# Shaping a nanobody against a fungal CENP-V/GFA protein

How does a nanobody hold a surface where oily and charged side chains lie side by side? Burying the oily ones is favourable, but covering a charge without offering it a partner is costly. This CENP-V/GFA domain-containing protein from Colletotrichum poses that problem, with leucines and a phenylalanine set among aspartate, lysine and arginine.

All structures here are computed, and so is each verdict on whether binding rises, falls or holds.

Target: MSDTLACQTLINGSCLCGAVKYTIAGGYALTVLCHCNSCRKFTGSSFGANSLVDRAADLTGLVVNQNLTVHDLESKISVYTASTAESGTSLARSFCSACGSSLFVANNALPNQVAVTSGSMDNVQGGHDADNDKMWKPKLEFFCKRKATWLATEGTVQRDSM

Starting nanobody: QVQLQESGGGSVQAGGSLKLSCAASGRTSSISTMGWFRQAPGQDREFVATILIFGVTDYADSVKGRFTISRDNAKNTGYLQMNSLKPEDTAVYYCAASPGLLGRGEEYYQYWGQGTQVTVSS

A model of the two together, with the target as the first chain:
Amino acid sequence: MSDTLACQTLINGSCLCGAVKYTIAGGYALTVLCHCNSCRKFTGSSFGANSLVDRAADLTGLVVNQNLTVHDLESKISVYTASTAESGTSLARSFCSACGSSLFVANNALPNQVAVTSGSMDNVQGGHDADNDKMWKPKLEFFCKRKATWLATEGTVQRDSM
Amino acid sequence: QVQLQESGGGSVQAGGSLKLSCAASGRTSSISTMGWFRQAPGQDREFVATILIFGVTDYADSVKGRFTISRDNAKNTGYLQMNSLKPEDTAVYYCAASPGLLGRGEEYYQYWGQGTQVTVSS
């Protein structure tokens, strides 16, 4: 009953230069830390921080799902795709070609979700600072055997794999 | 197509415990999230708990601290451990499943079991 009344939360996001903007609709984005090497390289950080968002379509320049809408009027999104022939797994990593901001990761092993880099998320639309903090706070960590020994996190489900 | 079958319902006295199970069959690779809902006579169906394939959980405030949701992904089975039961927990409990992330609304879940009765007497 009550959850049908609170369904239209929006999250705004953008790349550093502002050429790519997006919105996430829906009541929940699941924020995840990933300690794998590929996420470290994609973000240039000791770990990746992504928010998983439900969708049914890929992000190669156009958004076709209900929950993520992307505005790339200057066509600045570039995509790097990595695949393995053995598993058929394919990851598409989207970034702004003008400023280099890492934006999206699509994994065909999770076809109903897309990952949005948490650092590119700007704010909960109409929200307060506490609402933004909830948006960024992780609940899940992948590849924790690779987690830096100096890094402590609270309140996450920790996994050794994805 | 996914089929869900609940079990473990029954009658207990207030303060007692029950554990519900939900066995999934069919195209179980379509399941990312499993949830439990309940419906008391004359009431709307309400959210109880949900669990993601990765182990992240969410609970209705009315059951936090008393109920624990879990799942065994190898068996495609979800569980709801219900402790410190109260008469107001009396309801038909439904297992639900979704290919998406955690959600509290019924509309988020595409697959539903037939339900199992839980009765808690004073």

Numbering is sequential along each chain rather than by an antibody scheme. Each mutant is built on the incumbent, the best design so far, and compared with it.

## The CDR3 loop and its surroundings

Binder Leu101 lies against target Leu30, Leu52, Val53, Asp54 and Gln113, while binder Tyr108 has no lasting contact. Do L101Q and Y108D favour or disfavour binding? They strongly disfavour it in the prediction. No reliable complex emerges, possibly because polar glutamine suits the leucine patch poorly.

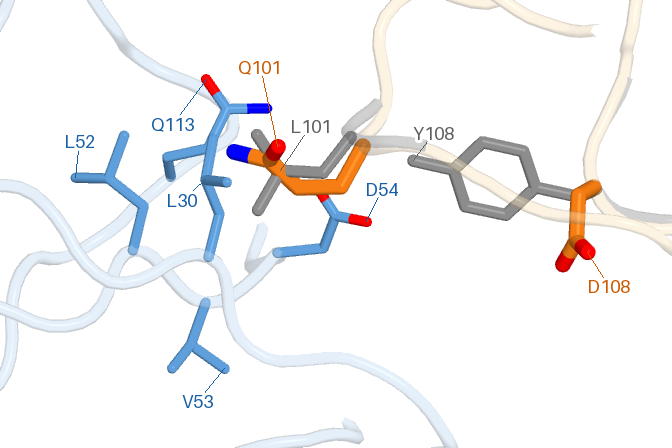
L101Q and Y108D overlaid on the earlier pose near target Leu30, Leu52 and Asp54, with old side chains gray, new ones orange and target residues blue. Throughout, dashed lines are the polar contacts of just the one model drawn; the description keeps to bonds found in a majority of the models.

Binder Gly100 grazes target Asp54 and Gln113, and binder Gly103 touches nothing consistently. How does the G100T, G103R mutant fare? It is predicted to fare better and becomes the incumbent. In a shifted pose, Thr100 rests on target Asp54, while Arg103 forms a salt bridge with it and leans on target Tyr28. Charge pairing may help, though neither replacement is tested alone.

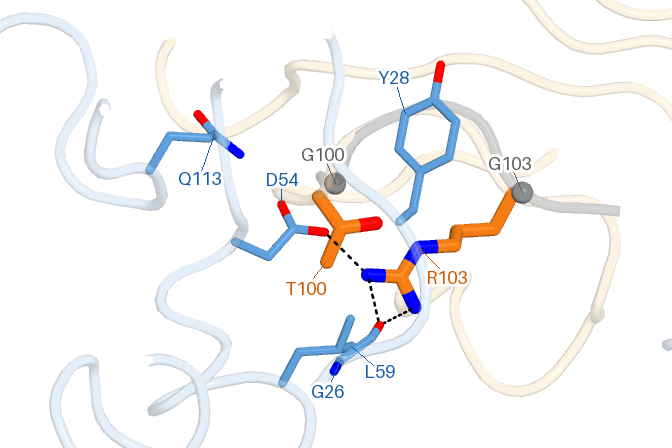
G100T and G103R beside target Tyr28, Asp54 and Gln113.

Binder Arg104, Gly105 and Tyr108 each brush target Asp3. What is the effect of R104F, G105K and Y108R? Positive, by computation, and all are carried forward. All now meet that aspartate, Arg108 through a salt bridge, and Phe104 also reaches target Met1. As the pose moves, binder Asp58 pairs with target Lys139 and binder Leu52 meets target Leu30, so the benefit may partly arise elsewhere.

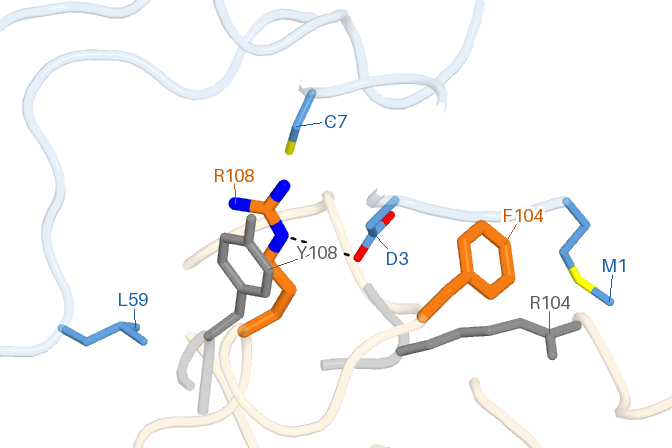
Y108R and R104F near target Met1 and Asp3.

Binder Ile53 skims target Arg159, Thr100 rests on target Asp54, and Arg108 pairs with target Asp3. Would I53Q, T100G and R108N hurt the grip? No, they are expected to improve it, and this mutant takes over. Gln53 and Gly100 touch only lightly, and Asn108 loses contact, so its salt bridge seems dispensable. The pose adjusts, bringing binder Phe54 against target Arg159 and binder Leu102 against target Asp54. The contacts do not clearly explain the gain.

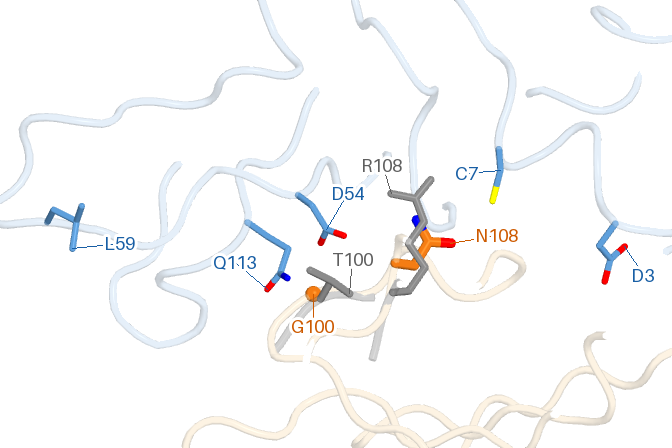
T100G and R108N with target Asp3, Asp54 and Gln113.

## Where CDR2 and CDR3 meet the target's strands

Binder Leu52 touches target Leu30, Leu102 sits on target Ala29 and Asp54, and Phe104 has no regular partner. Are L52F, L102I and F104L enhancing, neutral or detrimental? Detrimental to predicted affinity. Phe52 adds target Leu52 and Leu104 meets target Asp3, but Ile102 only grazes target Tyr28 and loses the backbone hydrogen bond to target Asp54. The bridge to target Lys139 also breaks. Branching close to the backbone may fit poorly at 102.

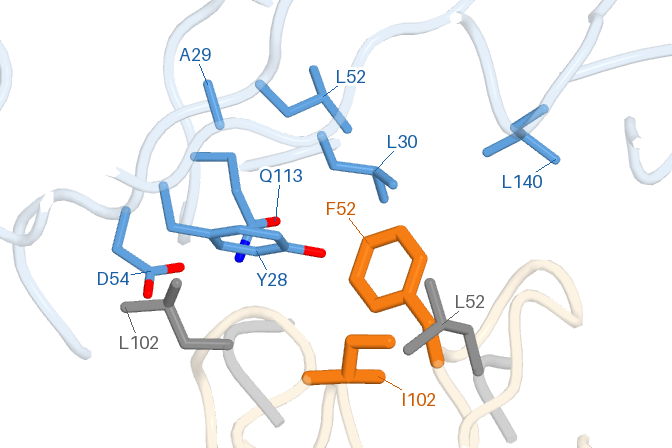
L102I and L52F among target Tyr28, Ala29, Leu30 and Asp54.

Binder Phe54 nestles against target Leu110, Leu140, Phe142 and Arg159. Binder Arg103 now hydrogen-bonds to the backbone of target Ala29, and Lys105 is free. After F54Y, R103A and K105Y, does binding go down? Yes, the predicted fall is steep. Tyr105 finds target Met1, but Tyr54 leaves target Leu110, Ala103 loses contact, and the binder slips off target Leu30. Losing the arginine's hydrogen bond may help unseat it.

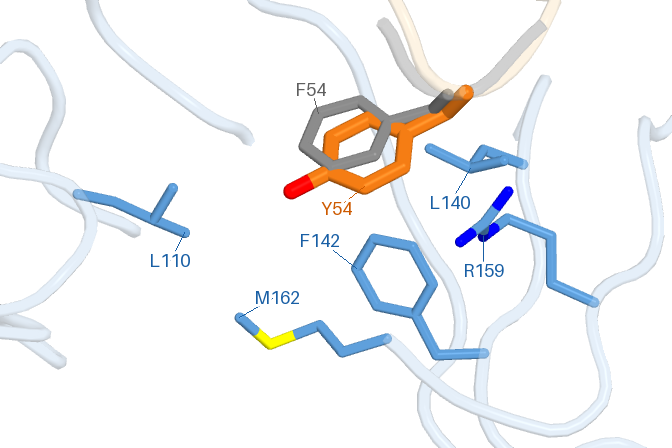
F54Y beside target Leu110, Leu140, Phe142 and Arg159.

Binder Gln53 lightly touches target Leu110 and Arg159, Phe54 occupies its patch, and Asn108 is unengaged. Do Q53W, F54Y and N108Y favour binding? They are computed to disfavour it. Trp53 lies on target Arg159 and Tyr108 brushes target Asn65, while Tyr54 again leaves target Leu110. Its hydroxyl may be unwelcome in these oily surroundings.

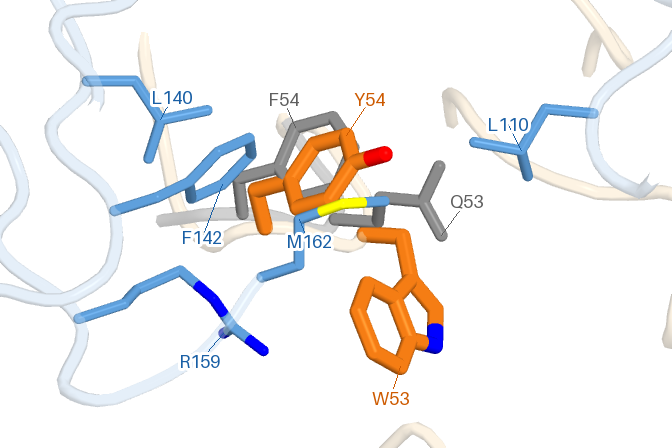
F54Y and Q53W near target Leu110, Phe142 and Arg159.

Binder Leu101 contacts target Leu30, Leu52 and Gln113, with a backbone hydrogen bond to target Asp54, while Phe104 is idle. How does the L101F, F104Y mutant compare? It is predicted to fare far worse. Phe101 keeps those contacts and adds target Ala29, and Tyr104 hydrogen-bonds to target Asp3. The bridge to target Lys139 disappears, but the contacts hardly explain so large a drop.

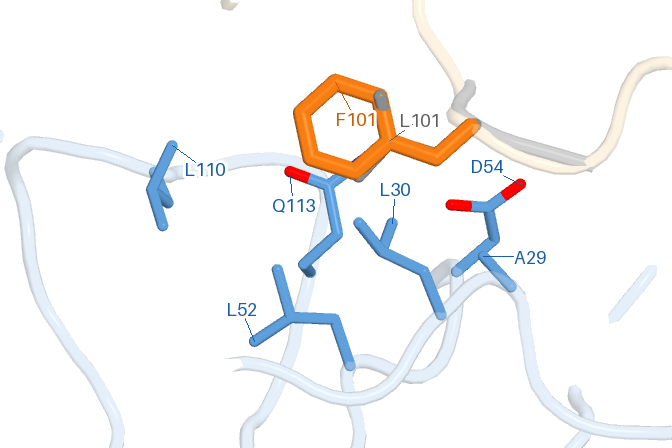
L101F among target Ala29, Leu30, Leu52 and Gln113.

With binder Phe54 on the patch around target Leu140, Arg103 bonded to target Ala29 and Phe104 free, what do F54Y, R103S and F104Y do? Their modelled effect is strongly negative. Tyr54 keeps target Leu110 but trades Arg159 for Met162, Ser103 loses contact, and Tyr104 skims target Lys139. Binder Leu101 and Leu102 leave target Leu30 and Ala29, again suggesting that Arg103 helps seat the loop.

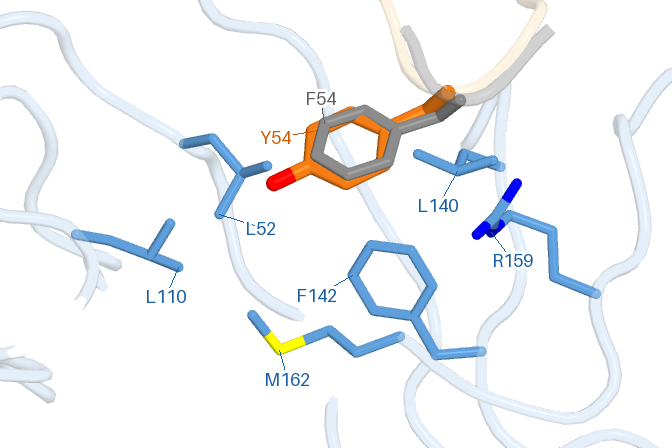
F54Y with target Leu110, Leu140, Phe142 and Met162.

Binder Leu52 and Leu101 share target Leu30, while binder Val56 touches target Lys139, Leu140 and Val157. Would L52F, V56T and L101P loosen the hold? Yes, severely in the prediction, which yields no dependable arrangement. Proline lacks a backbone NH and restricts the loop, which could disrupt the bond to target Asp54, and threonine adds polarity to an oily contact.

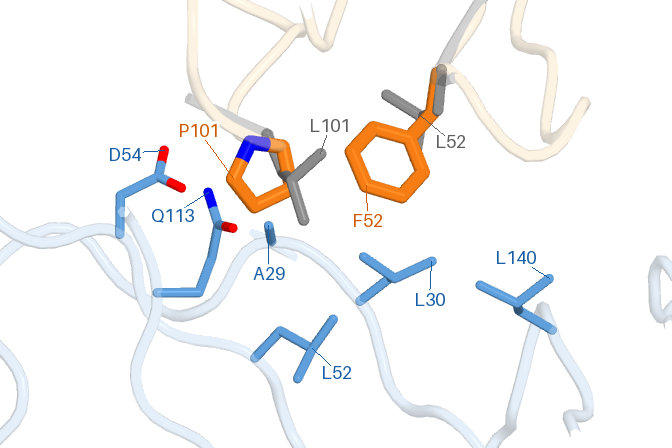
L101P and L52F superimposed on the earlier pose near target Leu30, Leu52 and Asp54.

Binder Phe54 covers target Leu140 and Phe142, Leu102 meets target Ala29 and Asp54, and Phe104 is unpaired. How should F54D, L102V and F104V be classified? As highly detrimental to computed affinity. The complex cannot be modelled with confidence. Swapping a ring for a charge on a hydrophobic patch is a plausible cause.

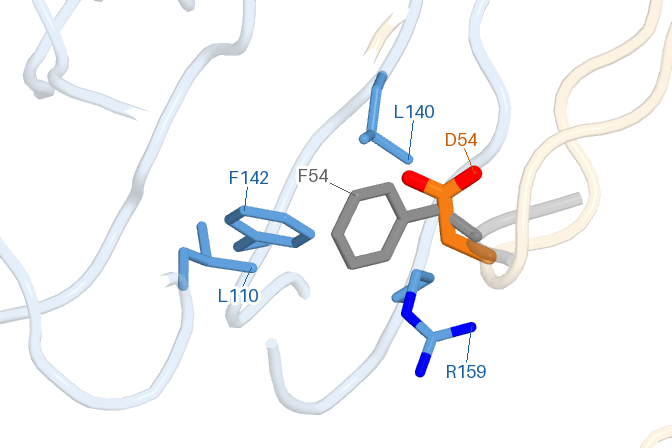
F54D superimposed on the earlier pose beside target Leu110, Leu140, Phe142 and Arg159.

Binder Leu52 rests on target Leu30, and Gly55 just reaches target Val157. Does binding drop after L52Y and G55R? Yes, sharply by prediction, with no trustworthy placement. Both replacements add bulk, and the arginine might also be repelled by target Arg159.

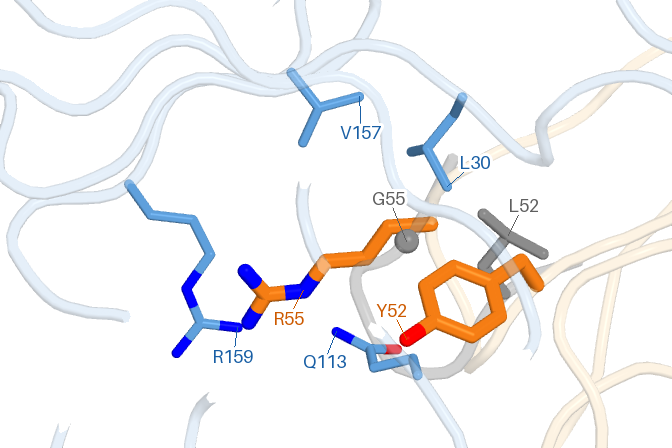
L52Y and G55R near target Leu30, Val157 and Arg159.

Binder Phe54 spans target Leu110, Leu140, Phe142 and Arg159, and Leu102 adjoins target Ala29 and Asp54. Do F54M and L102K favour binding? They are expected to disfavour it heavily. Lys102 keeps its backbone bond and adds a hydrogen bond to the backbone of target Gly26, but Met54 retains only target Leu140. A flexible chain probably cannot cover what the flat ring does.

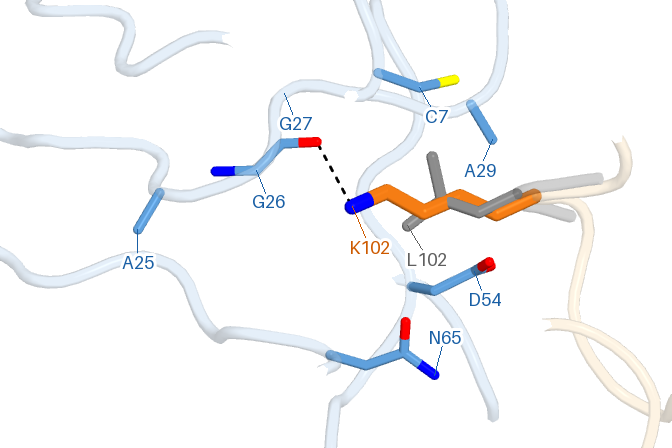
L102K beside target Gly26, Ala29 and Asp54.

## The Leu140 patch and the interface's edges

Binder Val56 sits against target Lys139, Leu140 and Val157, and Leu102 against target Ala29 and Asp54. How does the V56Y, L102V mutant fare? Much worse, computationally, with no credible complex. Tyrosine may be too large at 56, and valine, like isoleucine, branches close to the backbone at 102.

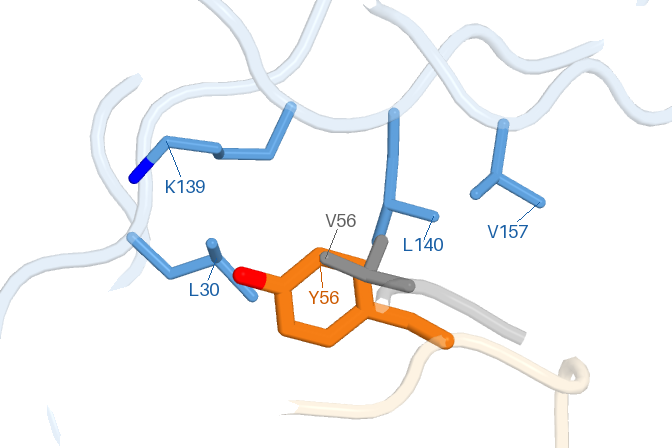
V56Y with target Lys139, Leu140 and Val157.

Binder Val56 has those same neighbours, Gly100 grazes target Asp54, and Arg103 bonds to target Ala29. What is the effect of V56M, G100T and R103N? Strongly negative, as modelled. Thr100 meets target Asp54, but Met56 keeps only target Leu140 and Asn103 loses contact. The shifted binder gains hydrogen bonds to target Asn112 and Gln113, which apparently cannot offset lost packing and the broken bridge to target Lys139.

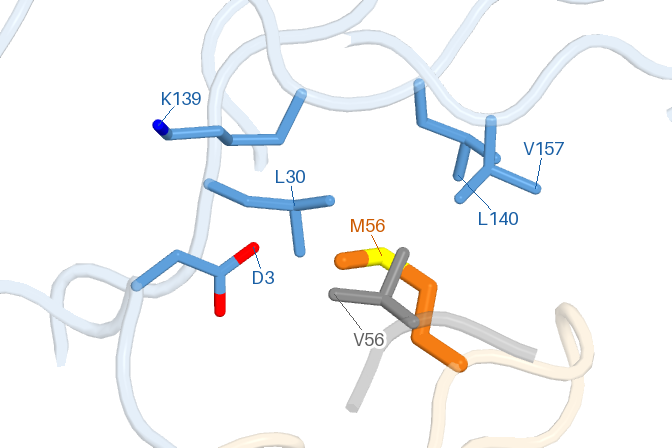
V56M near target Lys139, Leu140 and Val157.

Binder Leu52 touches target Leu30, Thr57 skims target Lys139, and Phe104 is free. Would L52I, T57N and F104L weaken the grip? No, predicted binding holds about steady, and the incumbent stays. Ile52 preserves the contact, Asn57 has no lasting partner, and Leu104 grazes target Thr4. Similar size at 52 and peripheral changes elsewhere likely explain the tolerance.

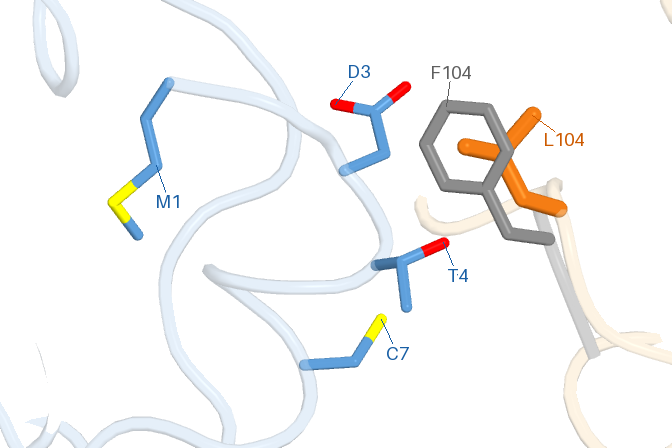
F104L near target Met1, Asp3 and Thr4.

## What the target asks of a binder

The best design is the I53Q, T100G, R108N mutant, which differs from the start by I53Q, G103R, R104F, G105K and Y108N. Its interface is modelled confidently, and its predicted binding is far better than the start's.

Final nanobody: QVQLQESGGGSVQAGGSLKLSCAASGRTSSISTMGWFRQAPGQDREFVATILQFGVTDYADSVKGRFTISRDNAKNTGYLQMNSLKPEDTAVYYCAASPGLLRFKEENYQYWGQGTQVTVSS

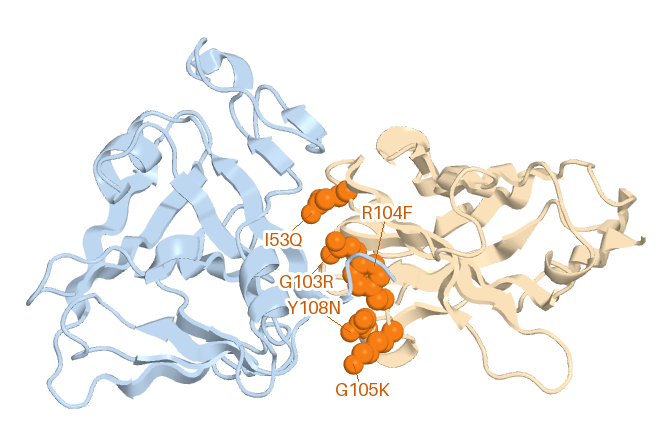
The final complex, with the target pale blue, the binder pale orange and side chains that differ from the start as orange spheres.

In CDR2, the predictions favour phenylalanine at binder position 54 against target Leu110, Leu140, Phe142 and Arg159, with compact valine at 56. They also favour leucine or isoleucine at 52 on target Leu30, and Asp58 paired with target Lys139.

In CDR3, they favour leucines at 101 and 102, packing around target Ala29, Leu30 and Leu52 while their backbones bond to target Asp54. Arginine is preferred at 103, where it reaches the backbone of target Ala29 despite the like charge of target Lys139 nearby. Binder positions 57, 104 and 108 appear more forgiving.

The predictions discourage extra bulk at binder positions 52, 56 and 101, polar groups at 54 and 101, early branching at 102 and short side chains at 103. Because the replacements come in groups, each preference is an inference.